# Mutating a minibinder against acetyltransferase YpeA

Target, acetyltransferase YpeA: MKTMPTIRQYADATDRIQVVELWRNVFGYETAHNEPNLAISKKIAINDGLFFVAVENEAIAGTIMAGYDGHRGWLYSVAVDPGKRLHGLGSALVHHAEKALAELGCMKVNLQLLDTNEATAAFYKSIGYAVEPRVSMGKLL

Starting binder: GVEELKEEKEDLLKIFKYFVDNNMNRESYEKLLKEVRELLAKLKEAEKNASGEDKAKIQEMIDTMKNLIGSVKFLIRKLEKEEEKKKQ

Co-folded model of the target and the binder:
Amino acid sequence: MKTMPTIRQYADATDRIQVVELWRNVFGYETAHNEPNLAISKKIAINDGLFFVAVENEAIAGTIMAGYDGHRGWLYSVAVDPGKRLHGLGSALVHHAEKALAELGCMKVNLQLLDTNEATAAFYKSIGYAVEPRVSMGKLL
Amino acid sequence: GVEELKEEKEDLLKIFKYFVDNNMNRESYEKLLKEVRELLAKLKEAEKNASGEDKAKIQEMIDTMKNLIGSVKFLIRKLEKEEEKKKQ
Repeated sequence: MKTMPTIRQYADATDRIQVVELWRNVFGYETAHNEPNLAISKKIAINDGLFFVAVENEAIAGTIMAGYDGHRGWLYSVAVDPGKRLHGLGSALVHHAEKALAELGCMKVNLQLLDTNEATAAFYKSIGYAVEPRVSMGKLL
Repeated sequence: GVEELKEEKEDLLKIFKYFVDNNMNRESYEKLLKEVRELLAKLKEAEKNASGEDKAKIQEMIDTMKNLIGSVKFLIRKLEKEEEKKKQ
């Protein structure tokens, strides 16, 4: 029958080329700090074990990165192959990352979305996330 | 033994990295795919007779070769598409 996707940690020896291609297809890549190879290298340097891939039929069909700063967990670089979004892969990736964060002692997980991204907001609401009344502030260094 | 299999695995990973870094052609990846599959077969045979720590090491190598097969096949398909576009 249908093979179930496997979620595992990212393995740089084998996975980089497929992840870079997936991110270019999903994120419509930009320059500098968003460049996929740089982002991967920086995450590997942190070495926190919070970078996961979903594999279906020997192909990487999704990714998730998580971070834990000791106060909050964060999700980012969440990507699912467009042809696979109807298979619950995003939910499986998020649940896997949440479990990993919980094992580190994390009690609350945050993420950011563009305020116009209603579809992605609806997805996260469906799995227990809520919009919070906060102002997001950032500064480039 | 297990150490020789580990050396073969490391050699194939170095070859894969070299091929990616140097934009090698589809035929090169087809040959690499054959080599990776041959090592995977050796690893599966060695796993049958292994126990304890050796079995765990062999299983890790099996997982790595399966991951590598996926990425090599991905590149072969990508290069096939590029070749078909050039015919147009």

All structures and outcomes here come from computed predictions, not from measurements of affinity.

## Mutant 1

Is the binder mutation pair L13F and I69V predicted to be favourable for binding?

Prediction: No, strongly unfavourable. In helix 1, L13 rests against target A13, and the larger phenylalanine also reaches target T14. Position 69, in helix 3, only grazes target E58 with either side chain. Binder V20 gains contact with target I17, but binder S71 loses its hydrogen bond to target Q18. The starting design remains the parent sequence.

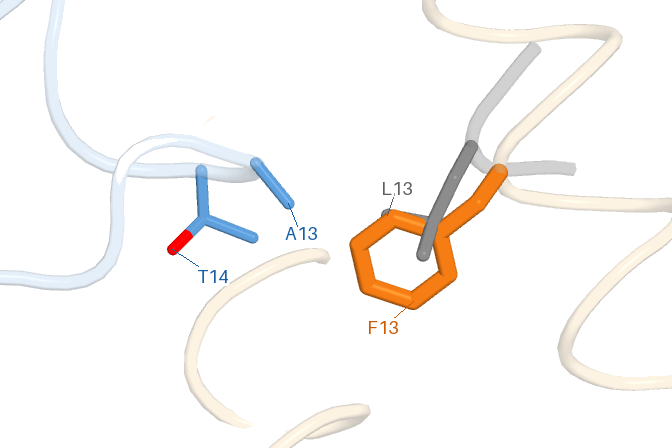
L13F beside target A13 and T14, with the old side chain gray, the new one orange and target residues blue. The close-ups each come from a single predicted structure, whose polar contacts are dashed; a bond that most other predictions lack is treated as absent in the text.

## Mutant 2

Would L13F alone be expected to help or hurt the interaction?

Prediction: Hurt, badly. The ring again touches target A13 and T14, and binder V20 meets target I17. Target Q18 now hydrogen-bonds to the backbone of binder G70 instead of to S71. L13F is thus enough for a large loss, perhaps because its bulk shifts how the binder sits.

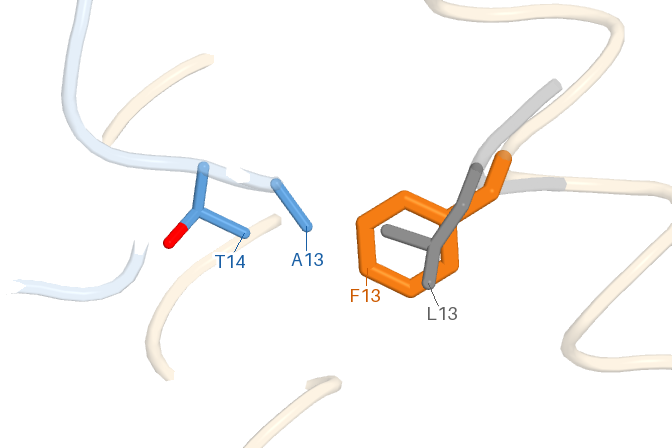
L13F with target A13 and T14.

## Mutant 3

Does F74T make the binder bind better in the model?

Prediction: No, it binds far worse. In helix 3, F74 lies across I17, Q18 and E21 of a target helix. Threonine keeps only the E21 contact, and the bond from binder S71 to target Q18 disappears. A short, polar side chain probably cannot cover this surface.

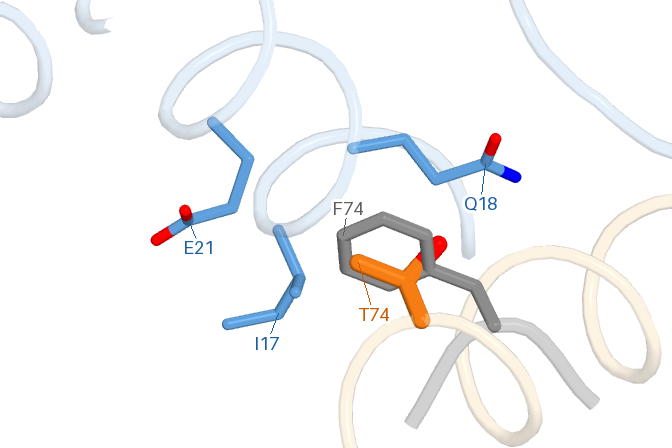
F74T with target I17, Q18 and E21.

## Mutant 4

Is the F74L mutant predicted to improve on the parent sequence?

Prediction: No, a step backward. Leucine still covers target I17, Q18 and E21, which may explain why it costs less than threonine. Binder I69 gains contact with target E58, but binder L68 loses its packing against target T14, and S71 its bond to target Q18.

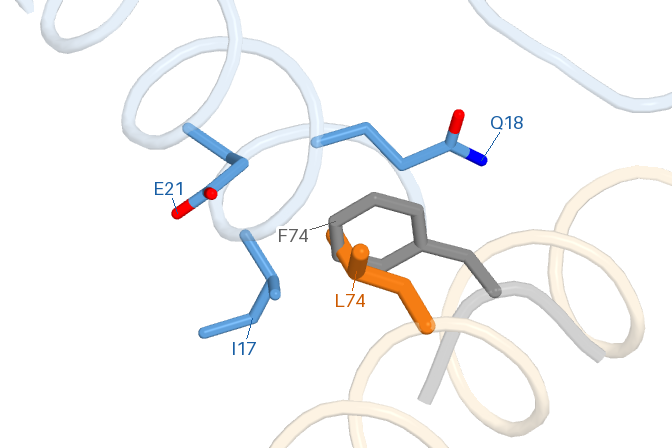
F74L with target I17, Q18 and E21.

## Mutant 5

Is N67V expected to be a favourable change for binding?

Prediction: Yes, favourable. In helix 3, N67 hydrogen-bonds to target R8 and touches target T14. Valine gives up that bond, keeps T14 and nestles against V55 and I60 on the target's strands, while its backbone hydrogen-bonds to target Q18. Binder I69 also settles against target E58. A compact nonpolar group seems to suit this hydrophobic patch. This mutant becomes the parent sequence.

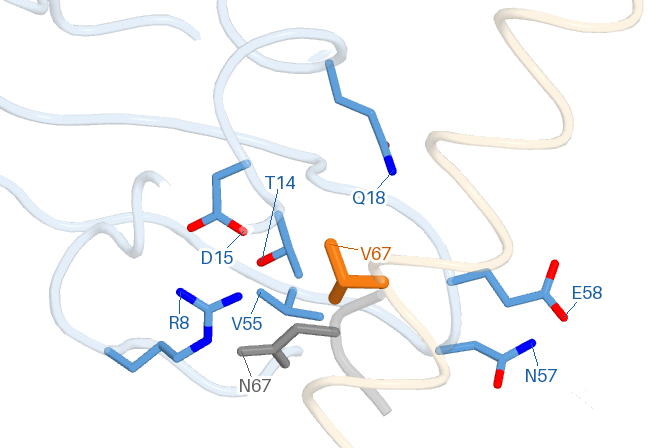
N67V among target R8, T14, D15, Q18, V55, N57 and E58.

## Mutant 6

Would L13V help or hurt the modelled interaction?

Prediction: Hurt. Valine touches target A13 just as leucine does, and binder K66 gains contact with target N57. These contacts do not explain the loss, though the shorter, branched residue may support helix 1 less well.

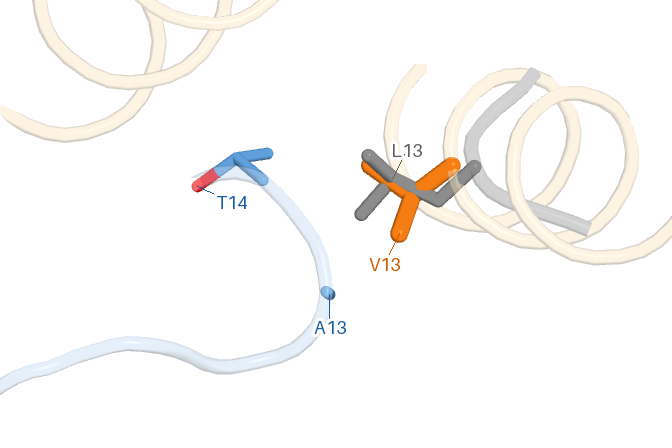
L13V with target A13 and T14.

## Mutant 7

Does V67E raise predicted binding?

Prediction: No, it binds far worse. The model no longer places the binder on the target reliably. Glutamate replaces the valine that meets target T14, V55 and I60, and burying a charge there is probably too costly, even with target R8 nearby.

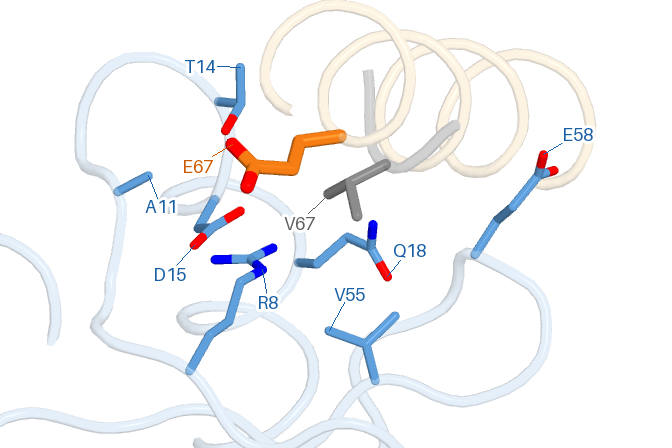
V67E among target R8, A11, T14, D15, Q18, V55 and E58.

## Mutant 8

Is the mutant carrying F16M and S71K a predicted improvement on the parent sequence?

Prediction: No, a long step backward. No dependable binding arrangement emerges. In the parent sequence, F16 of helix 1 only brushes target A13 and I17, while S71 of helix 3 hydrogen-bonds to target Q18 and the backbone of target T14. A long lysine is unlikely to reproduce those close bonds, but its effect cannot be separated from that of F16M.

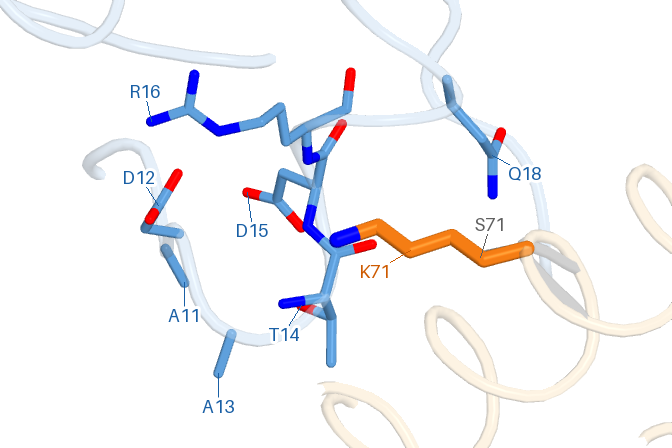
S71K, with the mutant laid onto the earlier design's pose, near target A11, D12, A13, T14, D15, R16 and Q18.

## Mutant 9

Is L13M favourable for predicted binding?

Prediction: No, unfavourable. Methionine keeps the contact with target A13 and extends to T14, yet the extra reach brings no benefit. With phenylalanine and valine also falling short, leucine's particular shape appears to matter more than being hydrophobic alone.

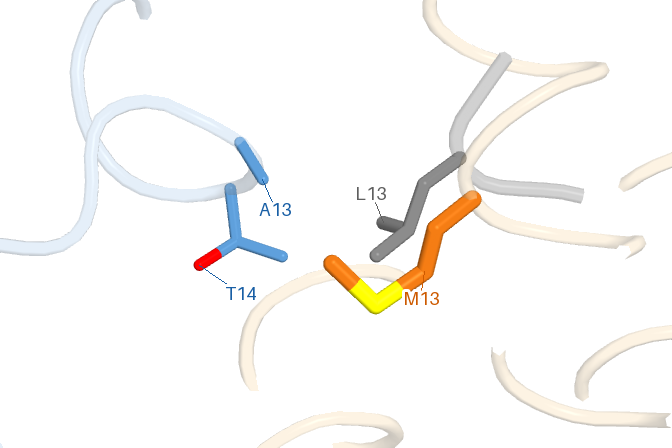
L13M with target A13 and T14.

## Mutant 10

Would V67L be expected to help or hurt the interaction?

Prediction: Hurt, badly. Leucine touches target R8 and T14 but loses V55, I60 and the backbone bond to Q18. Binder I69 leaves target E58, although binder K78 gains a salt bridge to target E21. The longer side chain seems too big for the space valine fills.

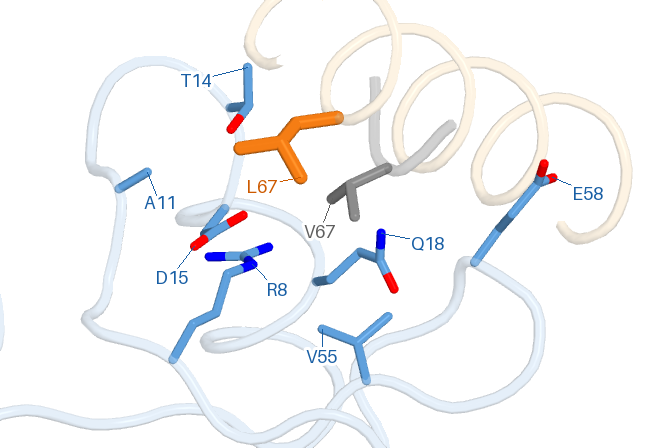
V67L among target R8, A11, T14, D15, Q18, V55 and E58.

## Mutant 11

Does V67S make the binder bind better in the model?

Prediction: No, it binds worse. Like the original asparagine, serine hydrogen-bonds to target R8 and touches T14, without valine's contacts to V55, I60 and Q18. Binder K78 pairs with target E21, while binder I69 loses target E58. Serine probably fits but leaves the nonpolar patch uncovered.

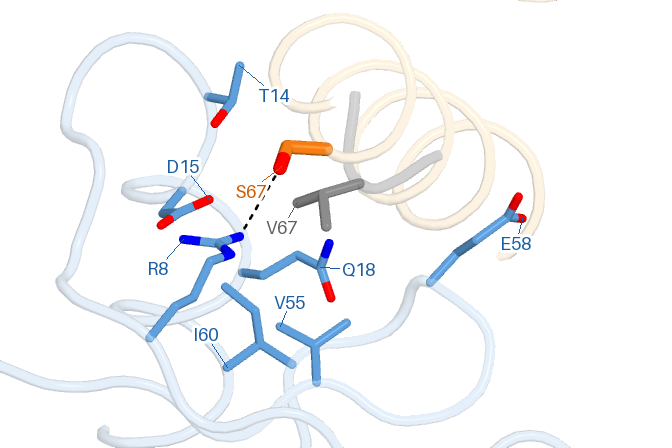
V67S among target R8, T14, D15, Q18, V55, E58 and I60.

## Mutant 12

Are the binder mutations K55L and F74L together predicted to improve on the parent sequence?

Prediction: Yes, an improvement. Binder position 55, in helix 3, makes no lasting contact with the target as either residue. In this parent sequence F74 touches target I17 and E21; leucine adds Q18, and binder K78 gains a salt bridge to target E21.

F74L hurts in mutant 4, where position 67 is still asparagine. The difference could come from V67, from an indirect effect of K55L, or from both, so neither new mutation can take the credit alone. Both join V67 in the parent sequence.

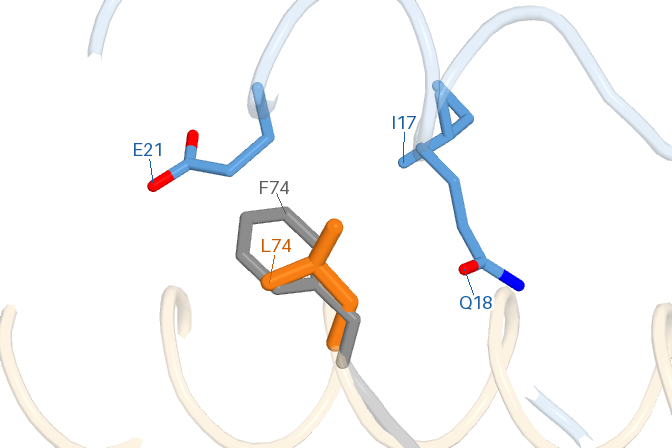
F74L with target I17, Q18 and E21.

## Mutant 13

Is K6E expected to be a favourable change for binding?

Prediction: Neutral, neither favourable nor harmful. Neither lysine nor glutamate at this helix 1 position steadily touches the target, which probably explains why reversing the charge matters so little. The parent sequence keeps K6.

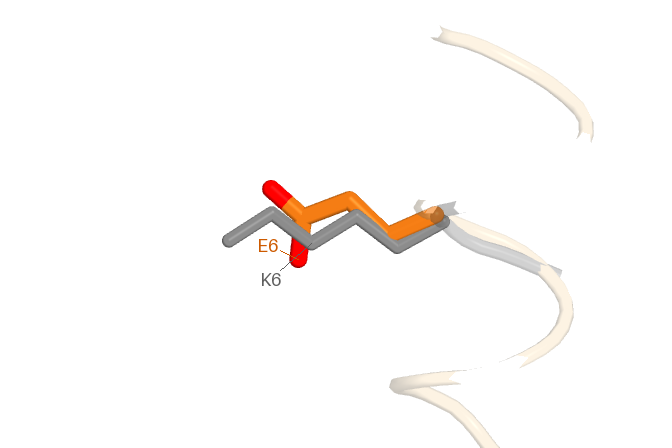
K6E, with no target residue close enough to be drawn.

## Mutant 14

Would F16L help or hurt the modelled interaction?

Prediction: Hurt. F16 only skims target A13 and I17, whereas leucine sits firmly against I17, which binder S71 now also touches. The added contacts do not account for the decline. The ring may help hold the binder's own helices in place.

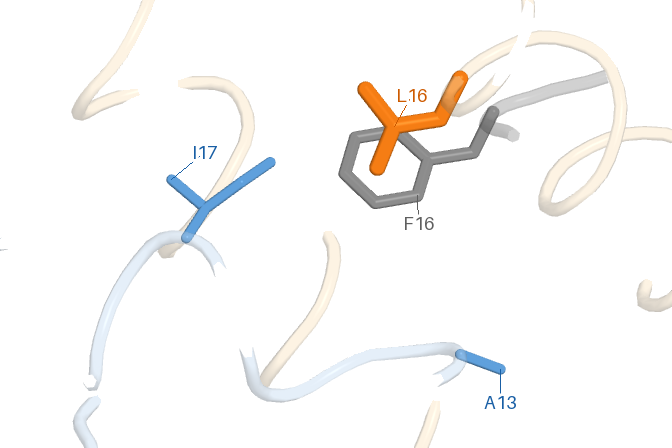
F16L with target A13 and I17.

## Mutant 15

Does G70I raise predicted binding?

Prediction: No, it binds far worse. G70, in helix 3, lightly touches target Q18 and E58, and with isoleucine the binder's placement becomes uncertain. Glycine has no side chain, so it probably allows a close approach that a bulky residue blocks.

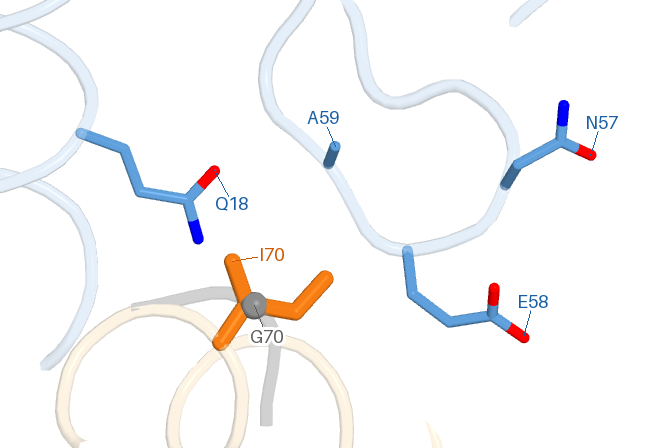
G70I with target Q18, N57, E58 and A59.

## Mutant 16

Is the G70N mutant a predicted improvement on the parent sequence?

Prediction: No, a long step backward. Asparagine hydrogen-bonds to the backbone of target E58, and binder K66 gains a salt bridge to that residue. However, binder I69 and K73 lose their hold on E58, and binder L74 parts from target Q18. Even a side chain that finds a partner seems to displace its neighbours here.

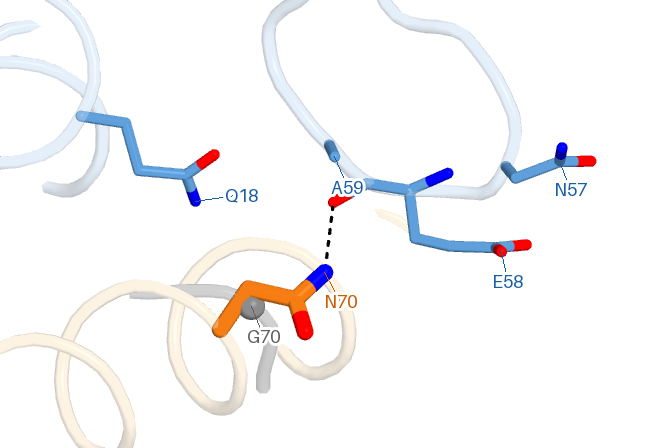
G70N with target Q18, N57, E58 and A59.

## Mutant 17

Are S71K and K73R together favourable for predicted binding?

Prediction: No, strongly unfavourable. The model finds no trustworthy arrangement of the complex. In the parent sequence, S71 bonds to target T14 and Q18, and K73 forms a salt bridge with target E58. Arginine keeps the positive charge, so S71K, shared with mutant 8, is the likelier cause, though it is not tested alone.

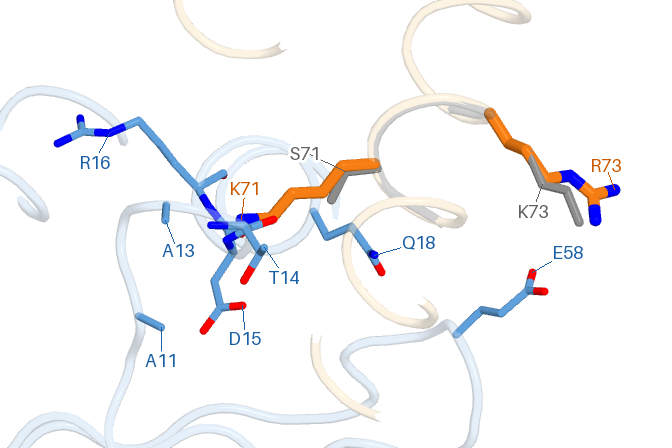
S71K and K73R, with the mutant laid onto the earlier design's pose, near target A11, A13, T14, D15, R16, Q18 and E58.

## Mutant 18

Would L68Q be expected to help or hurt the interaction?

Prediction: Hurt. In helix 3, L68 now only grazes target T14, and glutamine grazes A13 and T14. Such faint contacts say little about the loss. A polar residue may disturb the binder's own hydrophobic packing just behind the interface.

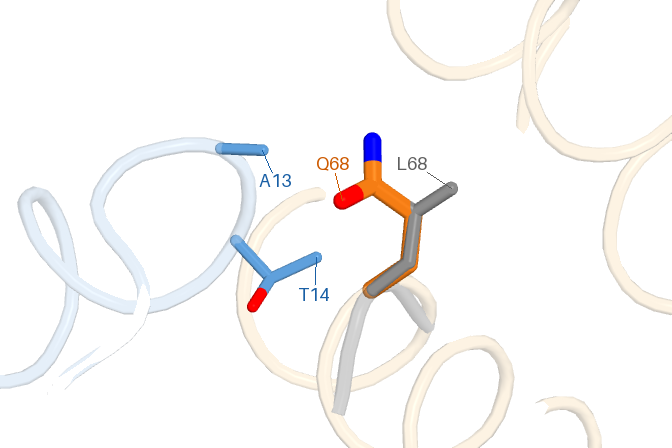
L68Q with target A13 and T14.

## Mutant 19

Do V67L and S71L together make the binder bind better in the model?

Prediction: No, it binds far worse. The binder has no reliable position on the target. Leucine replaces both the valine that meets target T14, V55 and I60 and the serine whose hydroxyl bonds to target T14 and Q18. V67L is already very costly in mutant 10, so the share due to S71L is unknown.

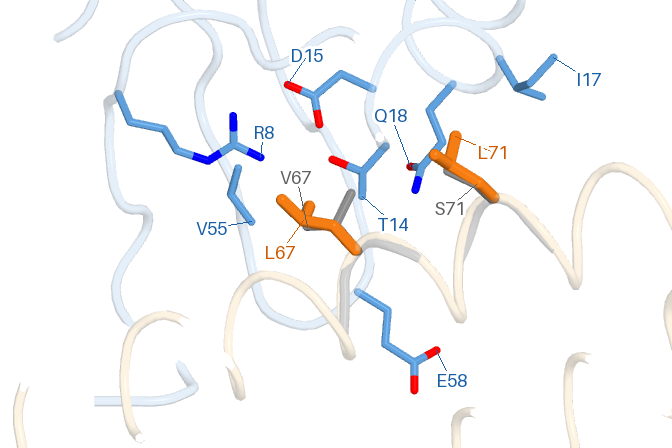
V67L and S71L, with the mutant laid onto the earlier design's pose, near target R8, T14, D15, I17, Q18, V55 and E58.

## The resulting design

The best design is mutant 12, carrying K55L, N67V and F74L. It is predicted to bind better than the starting design, and its interface is modelled with confidence.

Final binder: GVEELKEEKEDLLKIFKYFVDNNMNRESYEKLLKEVRELLAKLKEAEKNASGEDLAKIQEMIDTMKVLIGSVKLLIRKLEKEEEKKKQ

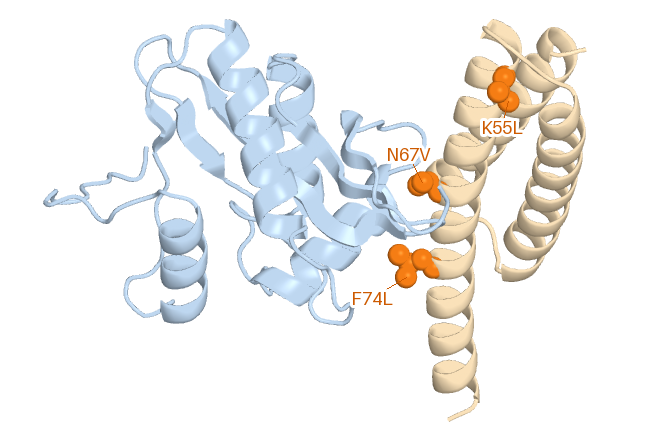
The whole final complex, with the target pale blue, the binder pale orange and side chains that differ from the start as orange spheres.

## What the predictions favor

Binder helix 3 carries most of the interface. The predictions favor a compact hydrophobic valine at 67 against target T14, V55 and I60, and glycine at 70. Serine at 71 supplies hydrogen bonds to target Q18 and the T14 backbone; every mutant replacing it fares much worse, though always alongside another mutation.

Position 74 calls for a sizeable hydrophobic side chain across target I17, Q18 and E21, with leucine favored only in the company of V67 and L55. Binder L75 adds contact with target I17. Around the edges, binder K73 and K78 pair with target E58 and E21, while binder K66 and I69 lean against E58.

The predictions also favor keeping binder L13, F16 and L68, despite their modest target contacts. They argue against charge, polarity or extra length at 67, added bulk at 70, a small polar residue at 74 and an aromatic ring at 13.